# Changing a nanobody against a Peribacillus DUF4352 protein

The target was a DUF4352 domain-containing protein from Peribacillus.

Target sequence: MNETLNVGLIEVNIKEMKVMHATPDYSMIDFFHGYTHDEDFDIVKVNVEIKNNSDKKIKFSPVAFLETDRGEHLTWEDEIYLEELTGEIEGNSSKSGNIGFILNDGNIKGISVMSSDAVNDEGKVLAKGKSAEVAF

Starting nanobody, numbered sequentially along the chain: QVQLQESGGGLVQPGGSLRLSCIASGRTSSIFLMGWFRQVPGKERTFVSGIAGKKDSPYYVNSVKGRFTISRDRAKNTVYLQMNSLKPEDTAVYYCAAAVSVDEDPYWGQGTQVTVSS

Folding the sequences together gives this model.
């Protein structure tokens, strides 16, 4: 599916949402202890593309908050992928990658995401953040 | 497609130190977890230490806690394992691992030999 948010001249395209179920074998359980002590866990993964259609460097987070239809509320601090999608994006450039979260209840039908504001390098808010619902 | 290359292994006396490095290349943007495992001949490869999340949250098997320190240089896509107070039982081939999906096998490096011997 494709969902598009426009935060001023920042365009966020949500390309894919996927829930994955993990049951690591015994030899791998300790590897995941940085994220969870559960032997079984679920991950939501969201693939995004971010385009800065301005000619200025902008500070932006595509997912500042995420909420599932099961009531879990997650923030950018809970994100597990190391793709540096939050932060500065150069003028007339794009980034793409994965945003992911471990879920307590992976039996979800959708998520609600909210971006940050788009902010210039002087701290001025150029556009208010937007939210979107993403479903199967 | 992630490639991992370890370095820094060698021969050291008990009580000595080594620093292992693991450089990741390829599609590193999909990595959500990195860590170190070790393997003694005739035994299964076992977990040593991992580093997770945006806060670089480290974690360790009990036998190395307090002696080993995992860290990451995000700009270089490199994970380090500082190994202090080495003991003969730390002798093993050390492997770097990177996870990109929980439902797929992790990527592995080729390994680097650490030998602790008087």
């Amino acid at each position: 599916m494709n969902e598009t948010l426009n935060v001023g001249l920042i365009e966020v395209n949500i390309k894919e949402m996927k829930v994955m179920h993990a049951t690591p074998d015994y030899s791998m359980i300790d590897f995941f202890h940085g994220y969870t002590h559960d032997e079984d866990f679920d991950i939501v993964k969201v693939n995004v593309e971010i385009k800065n259609n301005s000619d200025k460097k902008i500070k932006f987070s595509p997912v500042a908050f995420l909420e599932t239809d099961r009531g879990e509320h997650l923030t950018w601090e809970d994100e597990i992928y190391l793709e540096e999608l939050t932060g500065e994006i150069e003028g007339n450039s794009s980034k793409s990658g994965n945003i992911g979260f471990i879920l307590n209840d992976g039996n979800i039908k959708g998520i609600s995401v909210m971006s940050s504001d788009a902010v210039n390098d002087e701290g001025k808010v150029l556009a208010k953040g937007k939210s979107a619902e993403v479903a199967f | 497609q992630v490639q991992l290359q370890e370095s820094g292994g060698g021969l050291v006396q008990p009580g000595g130190s080594l620093r292992l490095s693991c450089i990741a290349s390829g599609r590193t943007s999909s990595i959500f977890l990195m860590g170190w495992f070790r393997q003694v001949p005739g035994k299964e490869r076992t977990f040593v230490s991992g580093i997770a999340g945006k806060k670089d949250s480290p974690y360790y098997v009990n036998s190395v806690k307090g002696r080993f320190t995992i860290s990451r240089d995000r700009a270089k896509n490199t994970v380090y394992l500082q190994m202090n107070s080495l003991k003969p039982e730390d002798t093993a081939v050390y492997y770097c691992a990177a996870a990109v999906s929980v439902d797929e096998d992790p990527y592995w490096g080729q390994g680097t030999q650490v030998t602790v011997s008087s």

All structures and binding effects described here were inferred by computation, and none was measured.

## S30→I

S30→I, in the binder's CDR1, left predicted binding about the same, so the starting design remained the running best. Serine only grazed target Y81 and E83, and isoleucine did likewise. A larger hydrophobic side chain apparently found nothing to bury itself against at this edge of the interface.

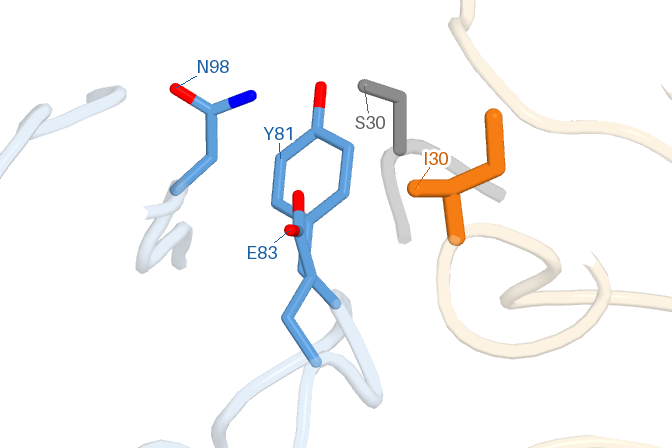
S30→I near target Y81 and E83, with the old side chain in gray, the new one in orange and target residues in blue. In every panel, a dashed line is a polar contact in that particular model; the text follows the consensus of the predictions, so the two can differ.

## F32→I

With F32→I, also in CDR1, the score was essentially unchanged, and the change was not kept. The binder's phenylalanine had rested against target F32, Y35, I80 and Y81. Isoleucine retained the contacts with I80 and Y81 and a backbone hydrogen bond to Y35, but lost the packing against F32 and Y35. A smaller hydrophobic side chain seemed sufficient here.

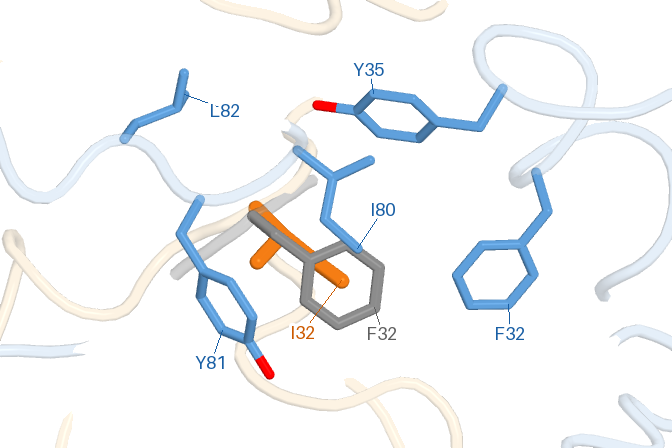
Binder F32→I among target F32, Y35, I80 and Y81.

## G35→L

Predicted binding was far weaker after G35→L in CDR1, and the mutant was dropped. The binder's glycine lay just within reach of target F31, while the leucine version could not be placed on the target with confidence. One plausible reading is that glycine leaves room for the F31 ring and leucine fills it.

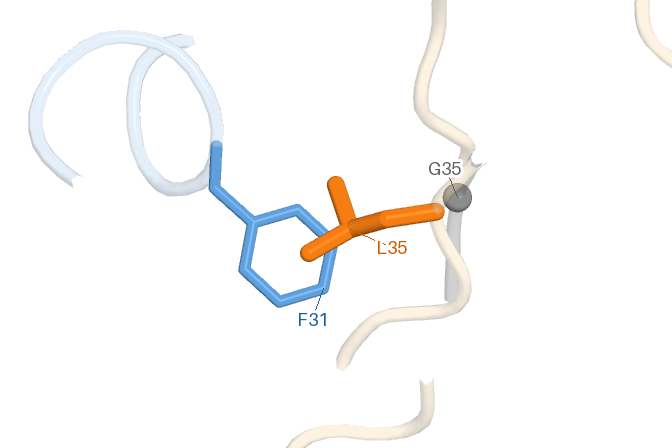
G35→L beside target F31, with the mutant laid onto the earlier design's pose.

## G53→E

The CDR2 mutant G53→E was far superior by the score and became the running best. Glycine had made a backbone hydrogen bond to target Y35, whereas glutamate lay against L82, in a target loop.

Contacts shifted elsewhere too. Binder S29 gained a hydrogen bond to target E84, binder F32 reached target L82, and binder K55 met target Y35. Binder A52 and V102 lost touch with target G34 and A22, respectively. Glutamate formed no salt bridge, so the benefit may have come from this wider resettling more than from its charge.

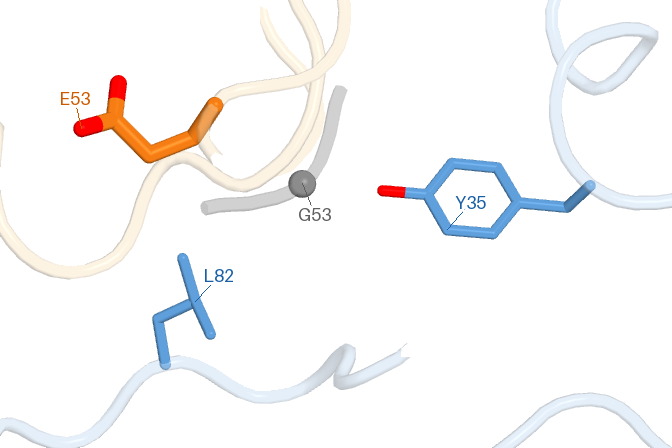
G53→E with target Y35 and L82.

## A52→P

A52→P, next door in CDR2, made predicted binding stronger and was carried forward. Alanine had contacted target Y35, and proline covered both G34 and Y35. Its ring restricts the backbone, which may have held CDR2 in a shape suited to this target loop.

Nearby, binder S57 gained a hydrogen bond to the target's G34 backbone. Binder Y59 gave up its contacts with target F31 and G34 for packing against D30 and a hydrogen bond to H33.

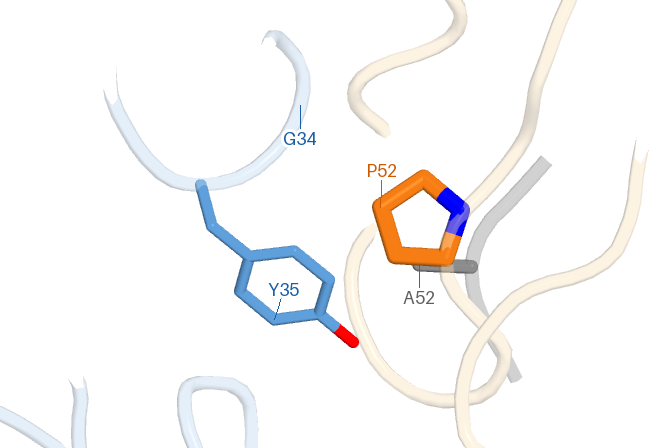
A52→P beside target G34 and Y35.

## K55→L

By the score, K55→L in CDR2 was far inferior, and lysine stayed. It had formed a salt bridge with target D78, hydrogen-bonded to the G34 backbone, and lain along Y35, E77 and D78. Leucine merely brushed G34.

Binder S29 and F32 also lost their contacts with target E84 and L82, and new hydrogen bonds from binder K54 and Y59 did not compensate. The acidic patch here probably calls for a long, positively charged side chain.

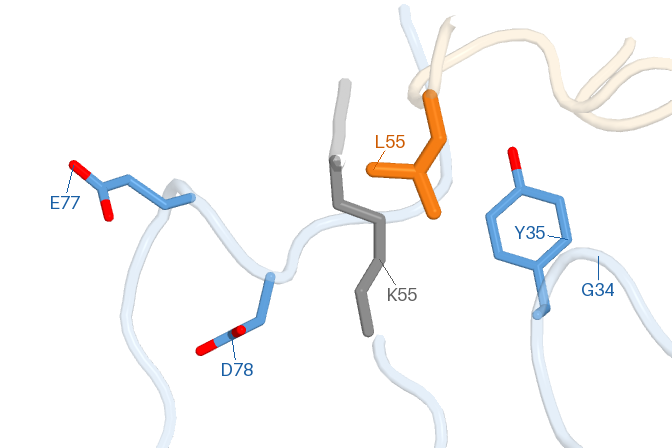
K55→L with target G34, Y35, E77 and D78.

## L33→G

L33→G in CDR1 gave far weaker predicted binding and was discarded. The binder's leucine had nestled among target F31, F32 and Y35, an aromatic cluster where a helix runs into a loop. With glycine, no reliable complex was predicted. Removing the side chain probably left a hole in the hydrophobic center of the interface, and may also have loosened CDR1.

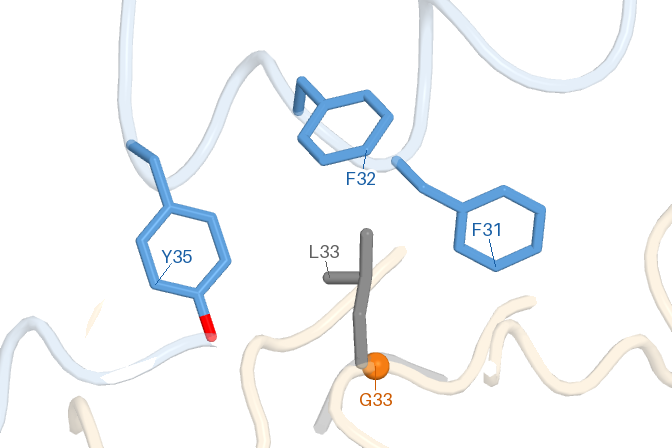
L33→G at target F31, F32 and Y35.

## S101→T

The score hardly moved for S101→T in CDR3, so serine was retained. Threonine's extra methyl group turned a glancing contact with target Y81 into a closer one, but that small addition brought no clear predicted benefit.

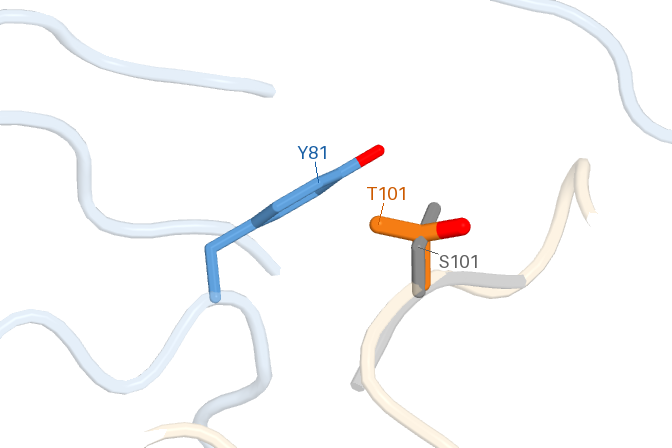
S101→T next to target Y81.

## S29→T

S29→T in CDR1 was level with the running best by the score and did not replace it. Both residues carry a hydroxyl group, and both sat against target E84 and hydrogen-bonded to it. Binder K55 lost its packing against target D78, with little apparent cost.

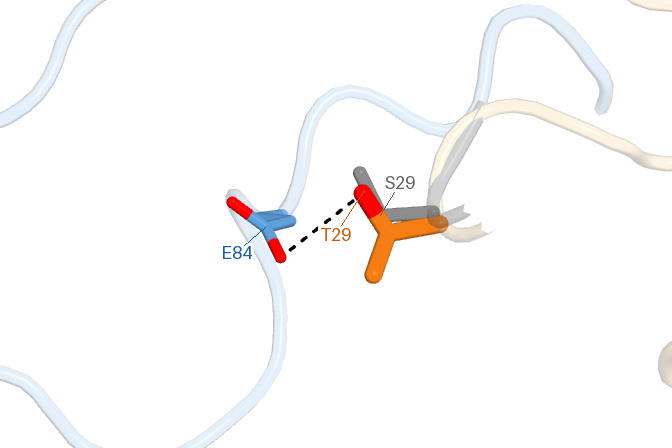
S29→T next to target E84.

## K54→R

Predicted binding grew stronger with K54→R in CDR2, making this mutant the running best. Lysine had formed a salt bridge with target E79 and contacted E77 and L82. Arginine kept all of this, while also lying against W76 and hydrogen-bonding to its backbone.

Arginine's broad guanidinium group can serve several partners at once, which likely suited this spot. Elsewhere, binder V102 gained contact with target I80, and binder S57 lost its hydrogen bond to target G34.

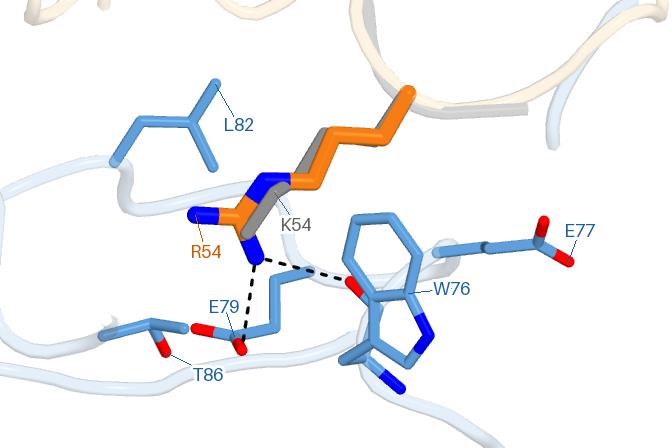
K54→R with target W76, E77, E79 and L82.

## S30→D

The CDR1 mutant S30→D was inferior by the score and was set aside. Serine had lightly touched target L82, and aspartate skimmed L82 and E83. Binder S57 regained its hydrogen bond to target G34, so lost contacts did not explain the result. Since uncharged isoleucine had been tolerated here earlier, repulsion between aspartate and the target's E83 is a reasonable guess.

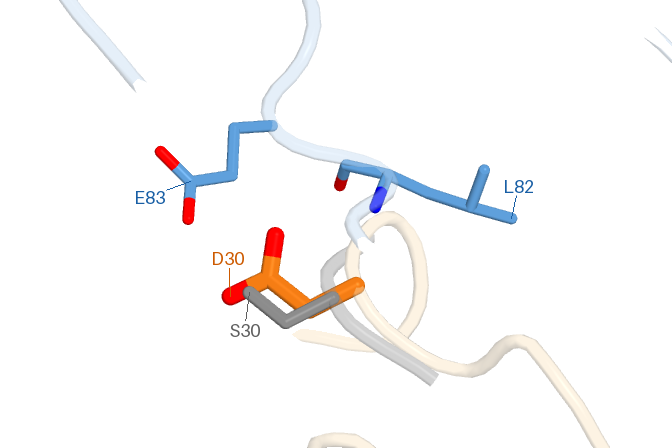
S30→D near target L82 and E83.

## K55→N

K55→N in CDR2 made predicted binding far weaker and was not kept. Asparagine held no lasting contact with the target, forfeiting lysine's salt bridge to D78, its hydrogen bond to G34 and its packing along Y35 and E77. Binder Y59 also shifted from target D30 toward F31 and G34.

Polar asparagine thus shared the fate of hydrophobic leucine. Both are shorter than lysine and uncharged, suggesting that reach, positive charge or both mattered.

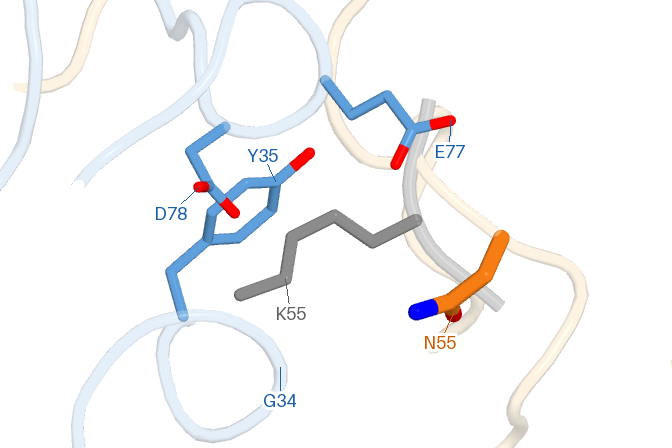
K55→N with target G34, Y35, E77 and D78.

## R54→I

R54→I in CDR2 came out inferior by the score, and arginine remained. Isoleucine still lay against target W76, E77 and L82, but could make neither the salt bridge to E79 nor the hydrogen bond to the W76 backbone. Binder V102 lost target I80, while binder S57 recovered its bond to target G34. Together with the lysine comparison, this suggested that arginine's polar tip added something that packing alone could not.

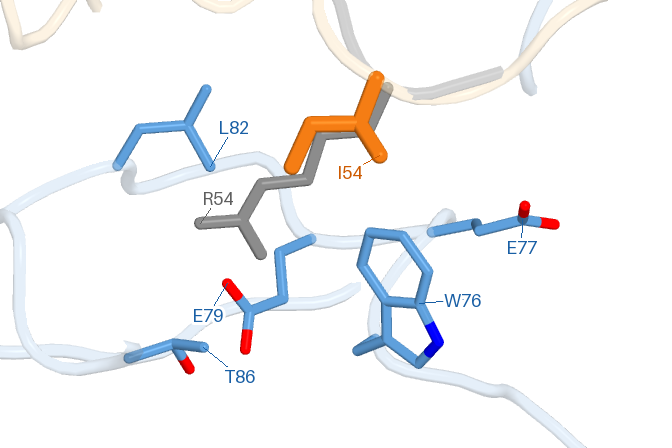
R54→I with target W76, E77, E79 and L82.

## M34→Y + D103→Y

The double mutant M34→Y + D103→Y had stronger predicted binding, and both changes entered the running best. At CDR1 position 34, methionine and tyrosine alike only grazed target F31. In CDR3, aspartate had made no persistent contact, whereas tyrosine spread across the target's strand residues M20, H21, A22 and I43 and hydrogen-bonded to the H21 backbone.

Binder S30 also gained a hydrogen bond to the target's L82 backbone, and binder P106 reached target F31. Binder A97 and V102 lost target F31 and I80, respectively. An aromatic ring suits the largely nonpolar strand patch, but neither change was tested alone, so the credit belongs to the pair.

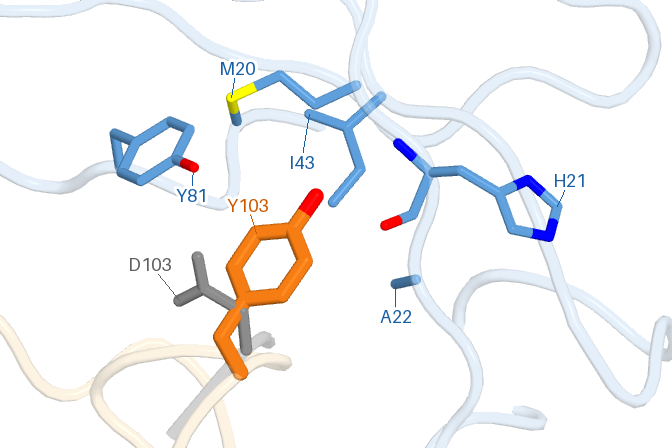
D103→Y with target M20, H21, A22 and I43.

## F32→G + Y103→V

F32→G + Y103→V was far inferior by the score and was dropped. In CDR1, the binder's phenylalanine had contacted target F32, Y35, I80 and L82, while glycine made only faint contact with Y35 and L82. In CDR3, valine scarcely reached the strand patch that tyrosine had covered, and the hydrogen bond to target H21 disappeared.

Binder P52 also came away from target G34 and Y35, and binder S30 lost its bond to target L82. Shrinking both side chains probably sacrificed too much buried surface, though their shares of the loss could not be separated.

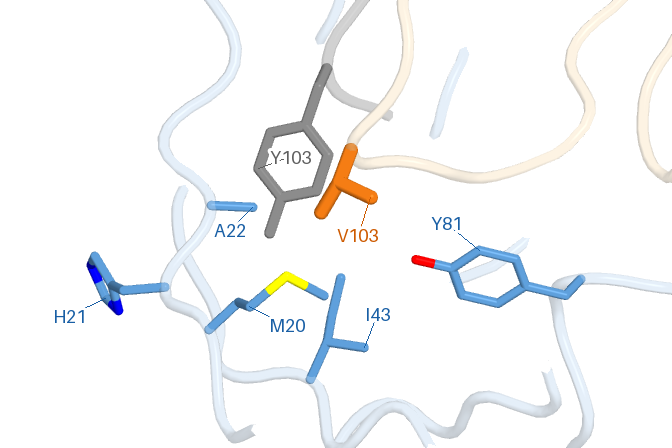
Y103→V with target M20, H21, A22 and I43.

## R54→K + Y103→D

R54→K + Y103→D, which restored two starting residues, weakened predicted binding and was not adopted. In CDR2, lysine kept the salt bridge to target E79 and the packing against W76, E77 and L82, but lacked the hydrogen bond to W76. In CDR3, aspartate left the strand patch except for a slight touch on target A22. Binder P52 lost target G34 as well.

Lysine had already been inferior to arginine by the score, so this result did not establish how much Y103 contributed by itself.

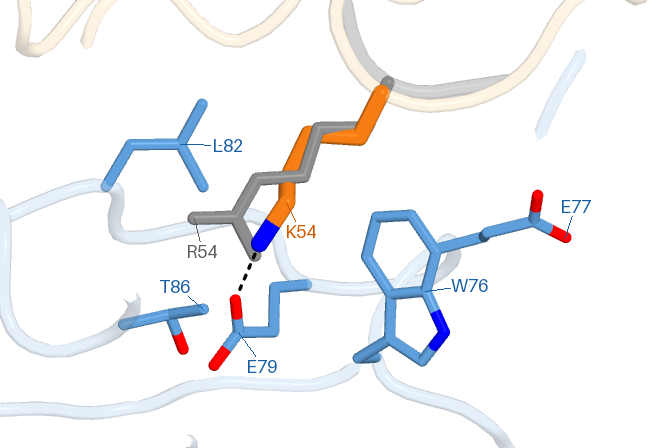
R54→K with target W76, E77, E79 and L82.

## V102→S

Predicted binding became far weaker with V102→S in CDR3, so valine stayed. It had fitted against target F32, F41 and I43, a hydrophobic pocket between helix and strands. The serine mutant yielded no trustworthy binding arrangement. A small polar side chain would probably fill that pocket poorly and leave its hydroxyl group without a partner.

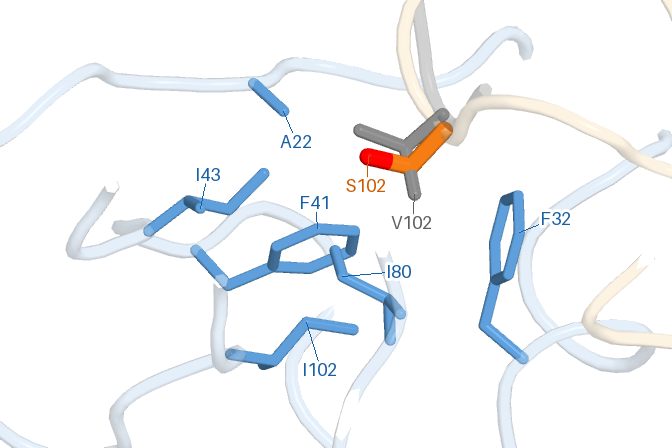
V102→S near target F32, F41 and I43, with the mutant laid onto the earlier design's pose.

## Y34→E + Y59→R

By the score, Y34→E + Y59→R was inferior, and the running best stood. At CDR1 position 34, glutamate was as marginal a contact for target F31 as tyrosine had been. In CDR2, Y59 had rested against target D30 and H33 and hydrogen-bonded to H33. Arginine lay against H33 and G34 without that bond, and formed no salt bridge with D30.

Binder A97 regained target F31, but binder S30 and Y103 lost their hydrogen bonds to the target backbone, and binder P52 lost target G34. Either change could have caused the decline.

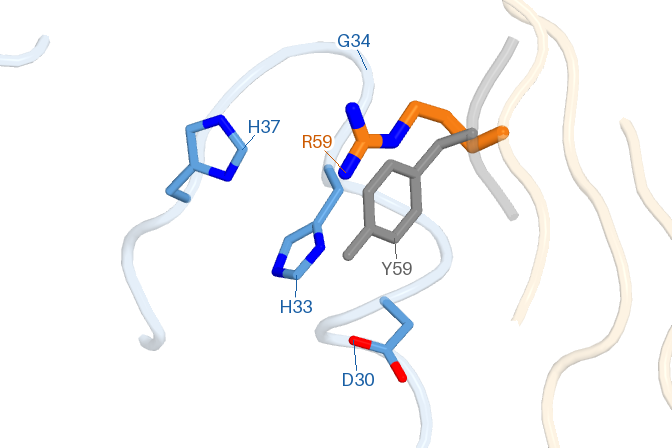
Y59→R with target D30, H33 and G34.

## The final design

The best design overall carried M34→Y + A52→P + G53→E + K54→R + D103→Y. It was far superior to the start by the score, and its interface was predicted with confidence.

Final sequence: QVQLQESGGGLVQPGGSLRLSCIASGRTSSIFLYGWFRQVPGKERTFVSGIPERKDSPYYVNSVKGRFTISRDRAKNTVYLQMNSLKPEDTAVYYCAAAVSVYEDPYWGQGTQVTVSS

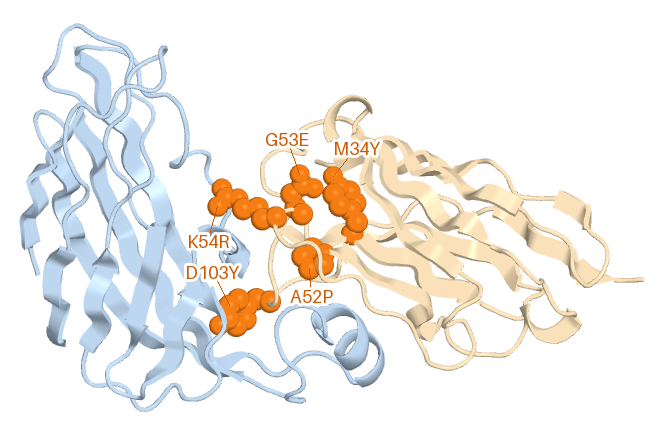
The whole final complex, with the target in pale blue, the binder in pale orange and the side chains that differ from the start as orange spheres.

## What this target wants from a binder

The predictions favor hydrophobic cover for the target's F31, F32 and Y35 and the adjoining F41 and I43. Binder L33 and V102 were central to this, and binder position 32 accepted phenylalanine or isoleucine. The binder's F37, F47, P106 and W108 covered target M28 or F31, but were never varied.

At the target's acidic stretch, the predictions favor long, positive side chains: binder R54 for E79 and the W76 backbone, and binder K55 for D78. They also favor P52 against target G34 and Y35, and E53 beside target L82. Binder Y103 on the strand patch, Y59 at target H33 and Y34 look worth keeping, though the evidence for each came only from paired changes.

The predictions argue against removing the binder's L33 side chain, putting serine at 102, introducing bulk at 35, placing aspartate at 30, or using shorter, uncharged residues at 54 and 55. Serine and threonine appeared interchangeable at binder positions 29 and 101.